Side-chain swaps in a minibinder for a Bacillus ArpU family transcriptional regulator

Target, the ArpU family regulator: MNQLSFFTYVGEKEIRPFVIEELKKYKVLRVRFQNQQERMEIGADILFPELRKIDAHELKYRQLHRAFEHALDREEQQILEMKYMSATELNDDYIYTVLGMKRGKFYRKRKSGILNFATALEMI

Starting binder, 64 residues: DRLRTAMLALAQVLREGPKRPPLFTNRLEIALNMLRKAINGEEDEADIEDARAQAALASGDDDD

Here is the predicted structure of the unmutated complex.
Amino acid sequence: MNQLSFFTYVGEKEIRPFVIEELKKYKVLRVRFQNQQERMEIGADILFPELRKIDAHELKYRQLHRAFEHALDREEQQILEMKYMSATELNDDYIYTVLGMKRGKFYRKRKSGILNFATALEMI
Amino acid sequence: DRLRTAMLALAQVLREGPKRPPLFTNRLEIALNMLRKAINGEEDEADIEDARAQAALASGDDDD
Repeated sequence: MNQLSFFTYVGEKEIRPFVIEELKKYKVLRVRFQNQQERMEIGADILFPELRKIDAHELKYRQLHRAFEHALDREEQQILEMKYMSATELNDDYIYTVLGMKRGKFYRKRKSGILNFATALEMI
Repeated sequence: DRLRTAMLALAQVLREGPKRPPLFTNRLEIALNMLRKAINGEEDEADIEDARAQAALASGDDDD
């Protein structure tokens, strides 16, 4: 096969920093969205919800949420959540132990999760 | 020096150019980051984590 593709030269390692950045955005935007929902529930007498303009942050959140929830399996979600979206940096050994995975499976699932998330977001 | 200058010029063209489909832009940014790391001799957290992952797979801990 003599066709060259982007992935002939680029592996998951080269893609990972960009996906980590998107996961950190998702972490932050999820909080923003939760706070927005709480304010709307507290202000139940809001008069014009249909006229609310959707801002760029809400659109970005919805894109990230769909990719995270629907492009990843549960194990992939758990790994990416704990490793890149936790409040504190967690050790890899701790993560795979808590999740009940062997080390090799942990890294294979992290890799597939990164690639699936990136694909869903059209990053690759 | 000449390679670094060419890299910076390419990055600037990407930033100033007309809008392109996201896939095209994202792939170019990945490639530029690879080039920057190669020119500067840099190793980032992803490189360190990959070495750890490769060492773990080589140990044969994965029996599932």

The target site offers aromatic and nonpolar side chains, including Phe6, Phe7, Tyr9, Phe18, Tyr107 and Ile124, alongside charged ones such as Lys13, Glu14, Arg16, Arg103 and Arg110. All structures and binding effects described here are computed, and none is measured. Each step makes one or more swaps in the reference, the best binder so far. The first reference is the starting design, which has no reliably predicted position on the target.

Step 1. Ile30Pro/Asn33Glu/Met34Asp changes binder helix 2, where no contacts can be assigned. It is expected to weaken binding and is dropped. The variant also lacks a reliable pose, though proline may disrupt the helix.

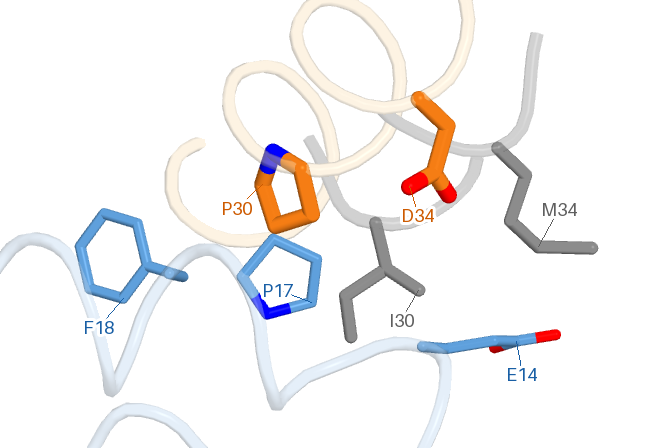
Ile30Pro/Met34Asp is shown with target Glu14, Pro17 and Phe18, old side chains in gray, new ones in orange and target residues in blue. Here and below, any dashes link polar atoms that lie close in one sampled model; the discussion ignores those that don't recur across predictions.

Step 2. Asn26Ile/Ile30Trp/Asp63Glu adds nonpolar bulk to helix 2 and lengthens an acid in the binder's tail, all at positions without known partners. The prediction classes it as affinity-reducing, with no dependable contacts to say why.

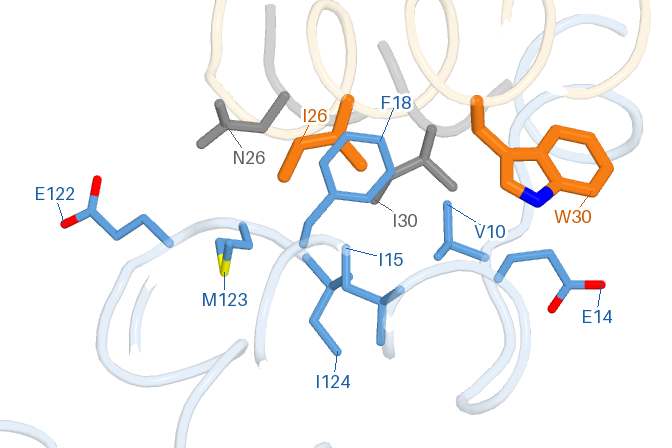
Asn26Ile/Ile30Trp is shown with target Glu14, Ile15, Phe18 and Met123.

Step 3. Leu23Glu/Met34Lys/Ala46Arg puts charges at nonpolar positions in helices 2 and 3. The variant is predicted to bind the target worse. Neither design docks convincingly, so the cause stays open.

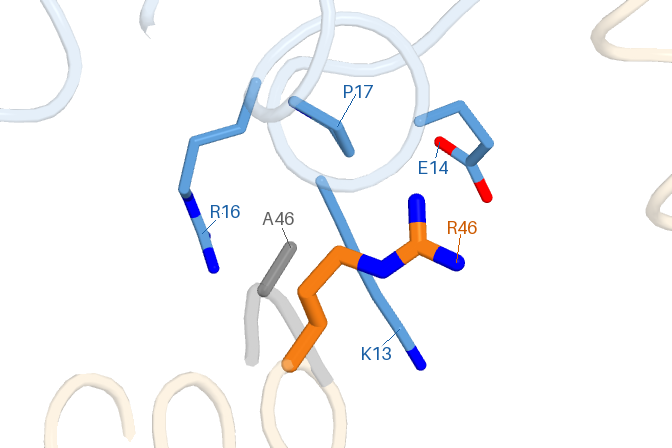
Ala46Arg is shown with target Lys13, Glu14, Arg16 and Pro17.

Step 4. Asp50Tyr/Ala56Glu/Asp64Lys rearranges charge along helix 3 and the tail. This sequence is modelled as binding more loosely, again without a pose that could explain it.

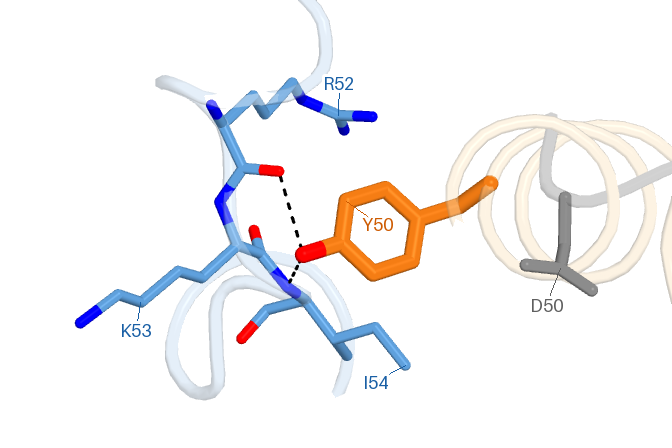
Asp50Tyr is shown with target Arg52, Lys53 and Ile54, the old binder overlaid on the variant's pose.

Step 5. Asn26Met/Glu29Tyr/Asn33Tyr replaces polar residues on helix 2 with larger, more hydrophobic ones. Predicted binding worsens and the placement remains uncertain. The starting design is still the reference.

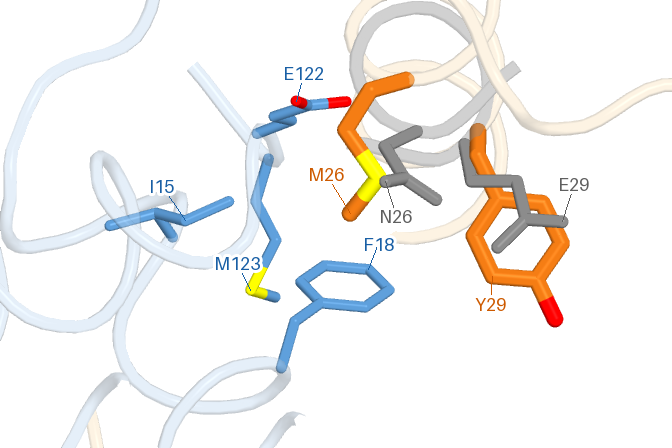
Asn26Met/Glu29Tyr is shown with target Ile15, Phe18, Glu122 and Met123.

Step 6. Pro22Gln/Leu23Lys/Ala51Arg alters the early part of helix 2 and a position in helix 3, none with known contacts. It is expected to improve binding and becomes the reference. The binder now takes a defined pose, with its Lys23 against target Ile124, while its Gln22 and Arg51 have no lasting partners. Removing proline may steady the helix, but no swap can be credited alone.

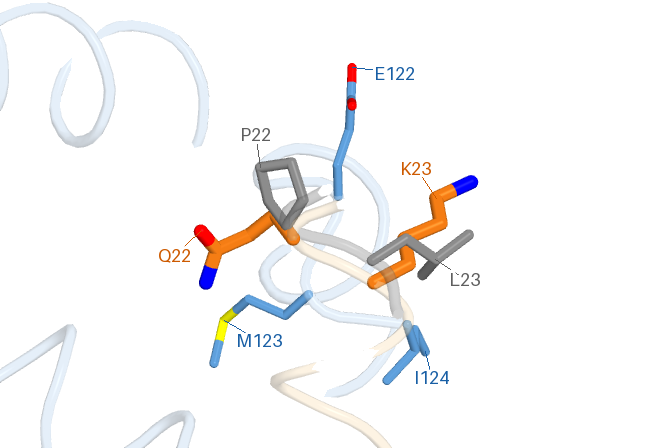
Pro22Gln/Leu23Lys is shown with target Glu122, Met123 and Ile124.

Step 7. Arg27Ile replaces a helix 2 arginine that lies against target Phe6 and Phe7. Its computed class is strongly affinity-reducing, and the defined pose disappears. Arginine's long chain and flat, charged tip probably suit these rings in a way that short, branched isoleucine cannot.

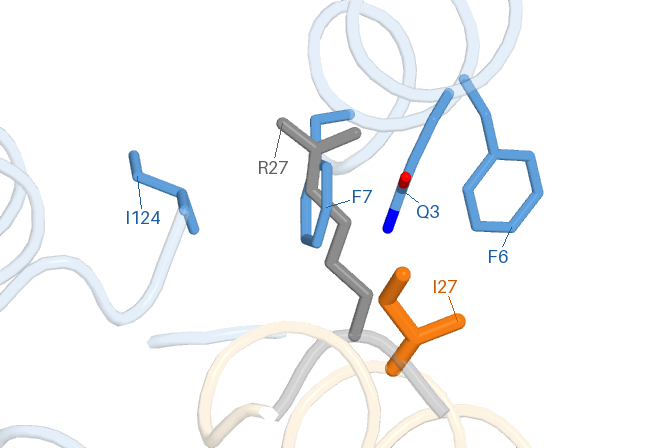
Arg27Ile is shown with target Gln3, Phe6, Phe7 and Ile124.

Step 8. Ser59Gly removes a helix 3 serine that hydrogen-bonds to target Arg103. The variant is predicted to bind better and becomes the reference. Gly59 only grazes that arginine, and binder Ala56 stops packing against it, but binder Leu57 now meets target Arg103 and Tyr107, and binder Asp62 meets target Lys102. Glycine may let the helix end settle into packing worth more than the lost bond.

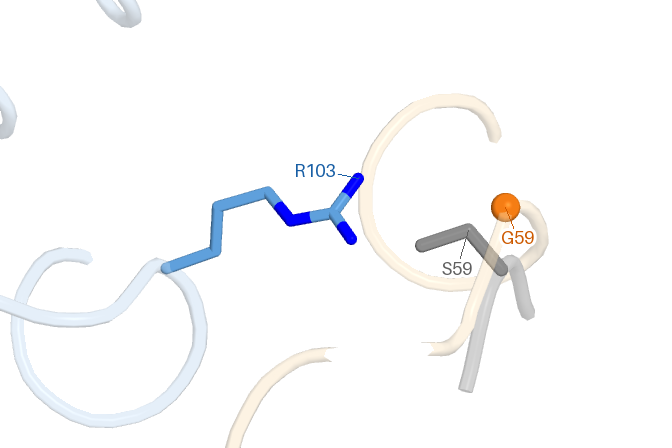
Ser59Gly is shown with target Arg103.

Step 9. Arg27Phe/Ile30Phe/Met34Leu changes one face of helix 2. Binder Arg27 touches target Phe6 and Phe7, Ile30 touches target Phe6, Glu14 and Phe18, and Met34 touches target Val10 and Glu14. The sequence is modelled as binding far more loosely, with no settled pose. Shape seems to matter beyond hydrophobicity, although losing the arginine could be enough by itself.

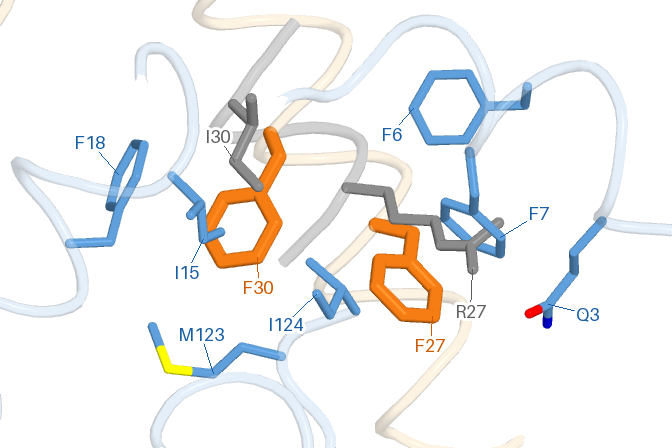
Arg27Phe/Ile30Phe is shown with target Phe6, Phe7, Phe18 and Ile124.

Step 10. Glu29Asp/Asp50Glu/Leu57Phe makes conservative changes in helices 2 and 3. Binder Glu29 rests on target Phe18, Asp50 forms salt bridges with target Arg16 and Arg110, and Leu57 lies against target Arg103 and Tyr107. Predicted binding worsens sharply and docking becomes unreliable. Since charge is preserved, side-chain length or bulk is the likelier cause.

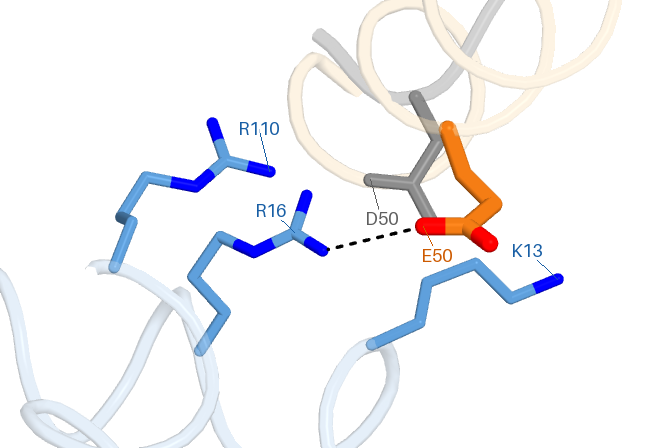
Asp50Glu is shown with target Lys13, Arg16 and Arg110.

Step 11. Lys23Leu/Arg27Ile/Asn33Trp replaces helix 2 residues that touch, in turn, target Ile124, the Phe6 and Phe7 pair, and Phe18. It is expected to weaken binding greatly, leaving no trustworthy pose. Arg27Ile does this alone, so little can be learned about its companions.

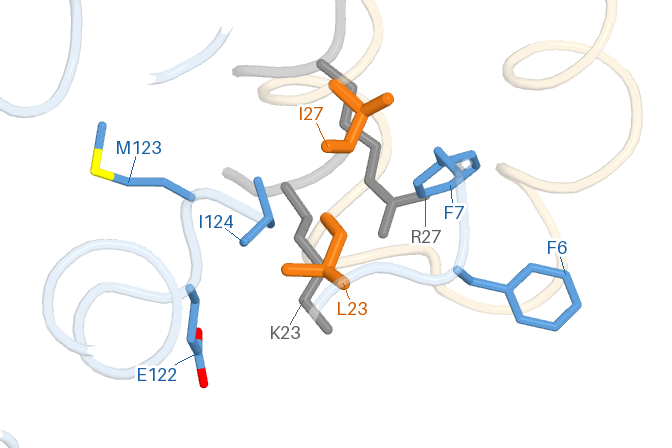
Lys23Leu/Arg27Ile is shown with target Phe6, Phe7 and Ile124.

Step 12. Arg27Val/Glu49Arg/Asp61Asn changes the same arginine and two binder acids. Glu49 in helix 3 pairs with target Arg16 and Arg110 and hydrogen-bonds to target Tyr84, while Asp61 in the tail pairs with target Arg103. The prediction is strongly affinity-reducing, with no clear placement. An arginine facing target arginines plausibly adds repulsion to the cost of losing binder Arg27.

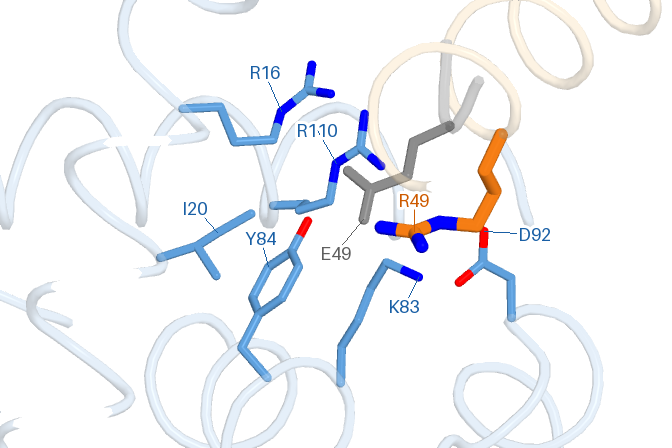
Glu49Arg is overlaid on the reference pose, with target Arg16, Tyr84 and Arg110.

Step 13. Met34Arg puts a charge where helix 2 meets target Val10 and Glu14. The variant is predicted to bind far worse and cannot be placed reliably. A salt bridge to the glutamate might look attractive, but methionine's flexible, nonpolar packing appears more valuable.

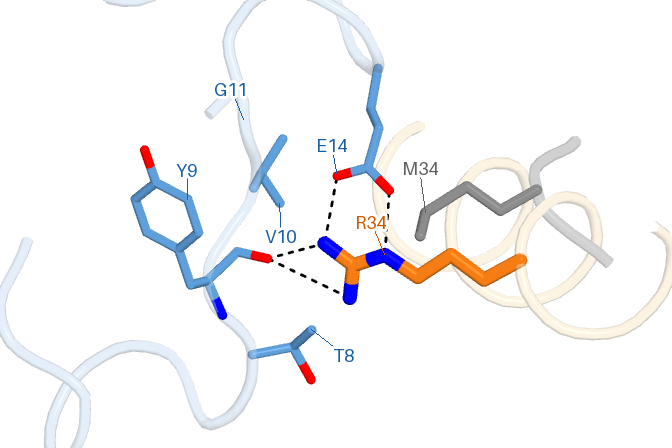
Met34Arg is shown with target Tyr9, Val10, Gly11 and Glu14.

Step 14. Glu29Ile puts a hydrophobic residue where a helix 2 glutamate touches target Phe18. This sequence is modelled as binding much more loosely, and its pose is uncertain. The old contact does not explain so large an effect, and the step 8 design remains the reference.

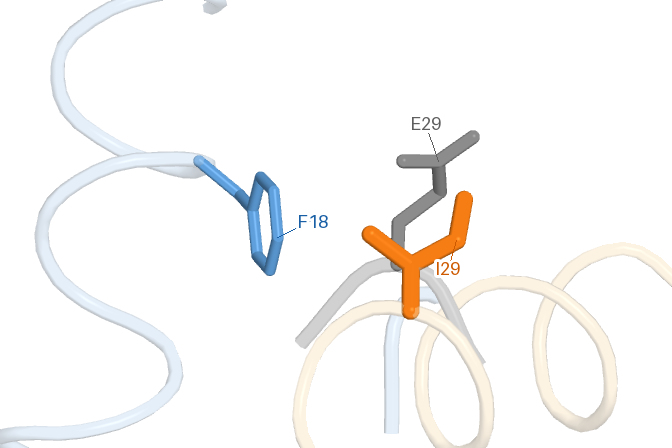
Glu29Ile is shown with target Phe18.

Step 15. Ala11Ile/Gln12Ser/Asn33His changes two helix 1 residues without lasting contacts and a helix 2 asparagine beside target Phe18. Predicted binding improves greatly, making this the reference. Binder Ile11 brushes target Gln3, and His33 keeps the contact with target Phe18. Binder Thr5, Leu8 and Ser12 gather on target Tyr9, and binder Val13 reaches target Phe6, while binder Glu29 and Asp62 leave target Phe18 and Lys102, respectively. Recruiting helix 1 probably drives the gain, perhaps because serine leaves room for the tyrosine, but the swaps are not tested separately.

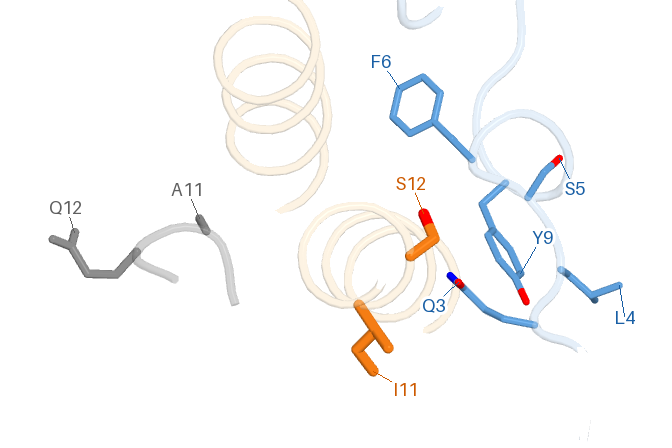
Ala11Ile/Gln12Ser is shown with target Gln3, Phe6 and Tyr9, the old binder overlaid on the variant's pose.

Step 16. Ala55Ser adds a hydroxyl at a helix 3 position with no persistent partner. It is expected to leave binding about as it is and is not kept. The serine finds no partner either. Binder Asp44, Glu45 and Asp50 gain interactions with target Pro17, Ile20 and Lys13, respectively, while binder Ile30, Ala56 and Leu57 lose ones with target Glu14, Arg103 and Tyr107. These shifts may cancel out.

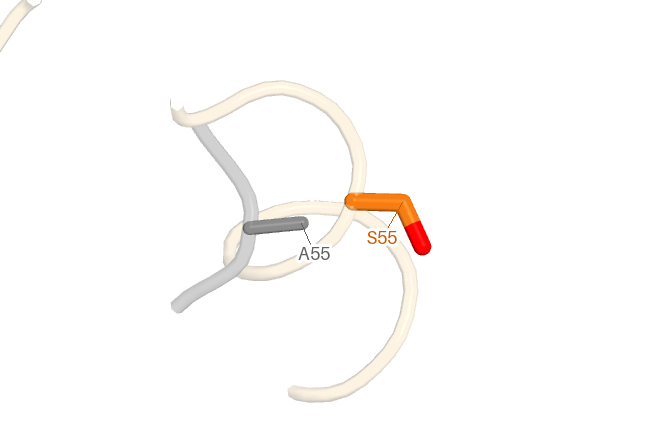
Ala55Ser is shown with no target residue near enough to draw.

Step 17. Met34His/Ala46Tyr/Asp50Tyr introduces rings in helices 2 and 3. Binder Met34 touches target Val10 and Glu14, Ala46 nestles among target Lys13, Arg16 and Pro17, and Asp50 bridges target Arg16 and Arg110. The computed class is strongly affinity-reducing, although a pose survives. His34 keeps only target Glu14, Tyr46 lies on target Pro17 and Ile20, and Tyr50 meets target Lys13 and Arg16 without salt bridges. Binder Arg27 also loses target Phe7 and a hydrogen bond to the backbone of target Ile124. Lost charge pairing and added bulk probably both contribute.

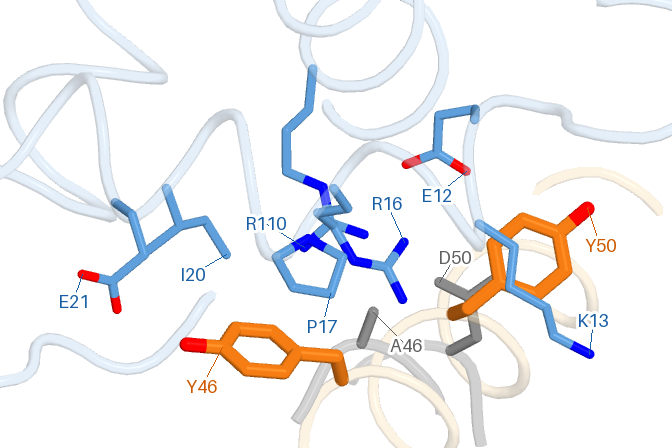
Ala46Tyr/Asp50Tyr is shown with target Lys13, Arg16, Pro17, Ile20 and Arg110.

Step 18. Ile30Leu/Glu49Met/Asp50Ala reshapes the helix 2 contact with target Phe6, Glu14 and Phe18, and removes the helix 3 acids facing target Arg16 and Arg110. The variant is predicted to bind far worse and has no dependable pose. Losing the salt bridges is a likely cause, though the leucine may share the blame.

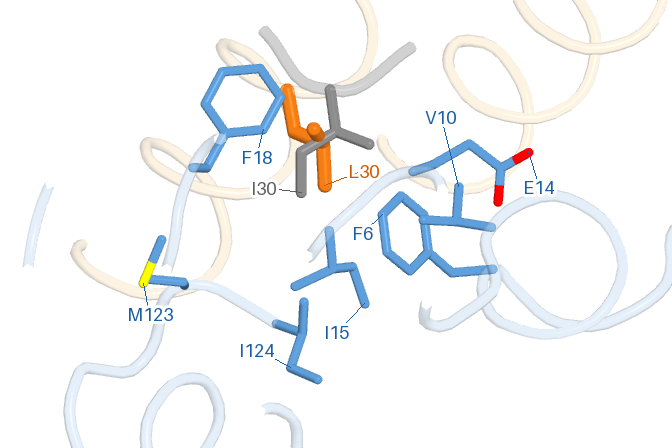
Ile30Leu is shown with target Phe6, Glu14, Ile15 and Phe18.

The best design is the step 15 reference, predicted to bind far better than the start. It carries Ala11Ile/Gln12Ser/Pro22Gln/Leu23Lys/Asn33His/Ala51Arg/Ser59Gly.

Final binder: DRLRTAMLALISVLREGPKRPQKFTNRLEIALHMLRKAINGEEDEADIEDRRAQAALAGGDDDD

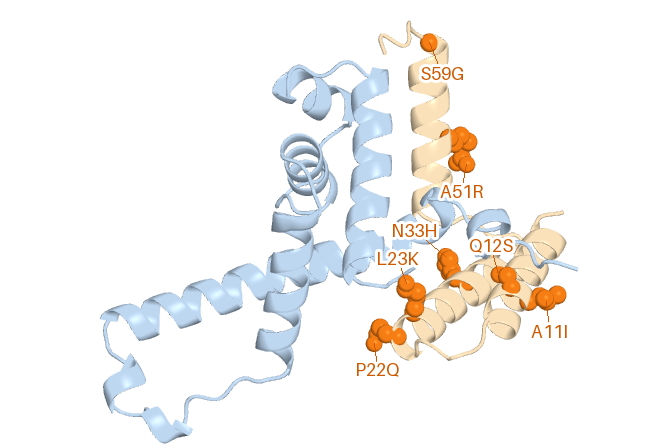
The final complex shows the target in pale blue and the binder in pale orange, with side chains that differ from the start as orange spheres.

The predictions favor a binder that engages this target with all three helices. On helix 2, single swaps support Arg27 against target Phe6, Phe7 and Ile124, and uncharged Met34 against target Val10 and Glu14. Binder Ile30 and His33 cover target Phe18, and binder Lys23 meets target Ile124. On helix 1, the favored design sets Thr5, Leu8 and a small Ser12 around target Tyr9.

On helix 3, the predictions favor acidic Glu49 and Asp50 opposite target Arg16 and Arg110, a small Ala46 beside target Pro17, and Leu57 against target Arg103 and Tyr107, although that evidence comes from combined swaps. Glycine is preferred to serine at binder position 59. The predictions disfavor isoleucine at binder position 27 or 29, arginine at 34, and combinations that put large rings at 30 or 46 or disturb the acids at 49 and 50.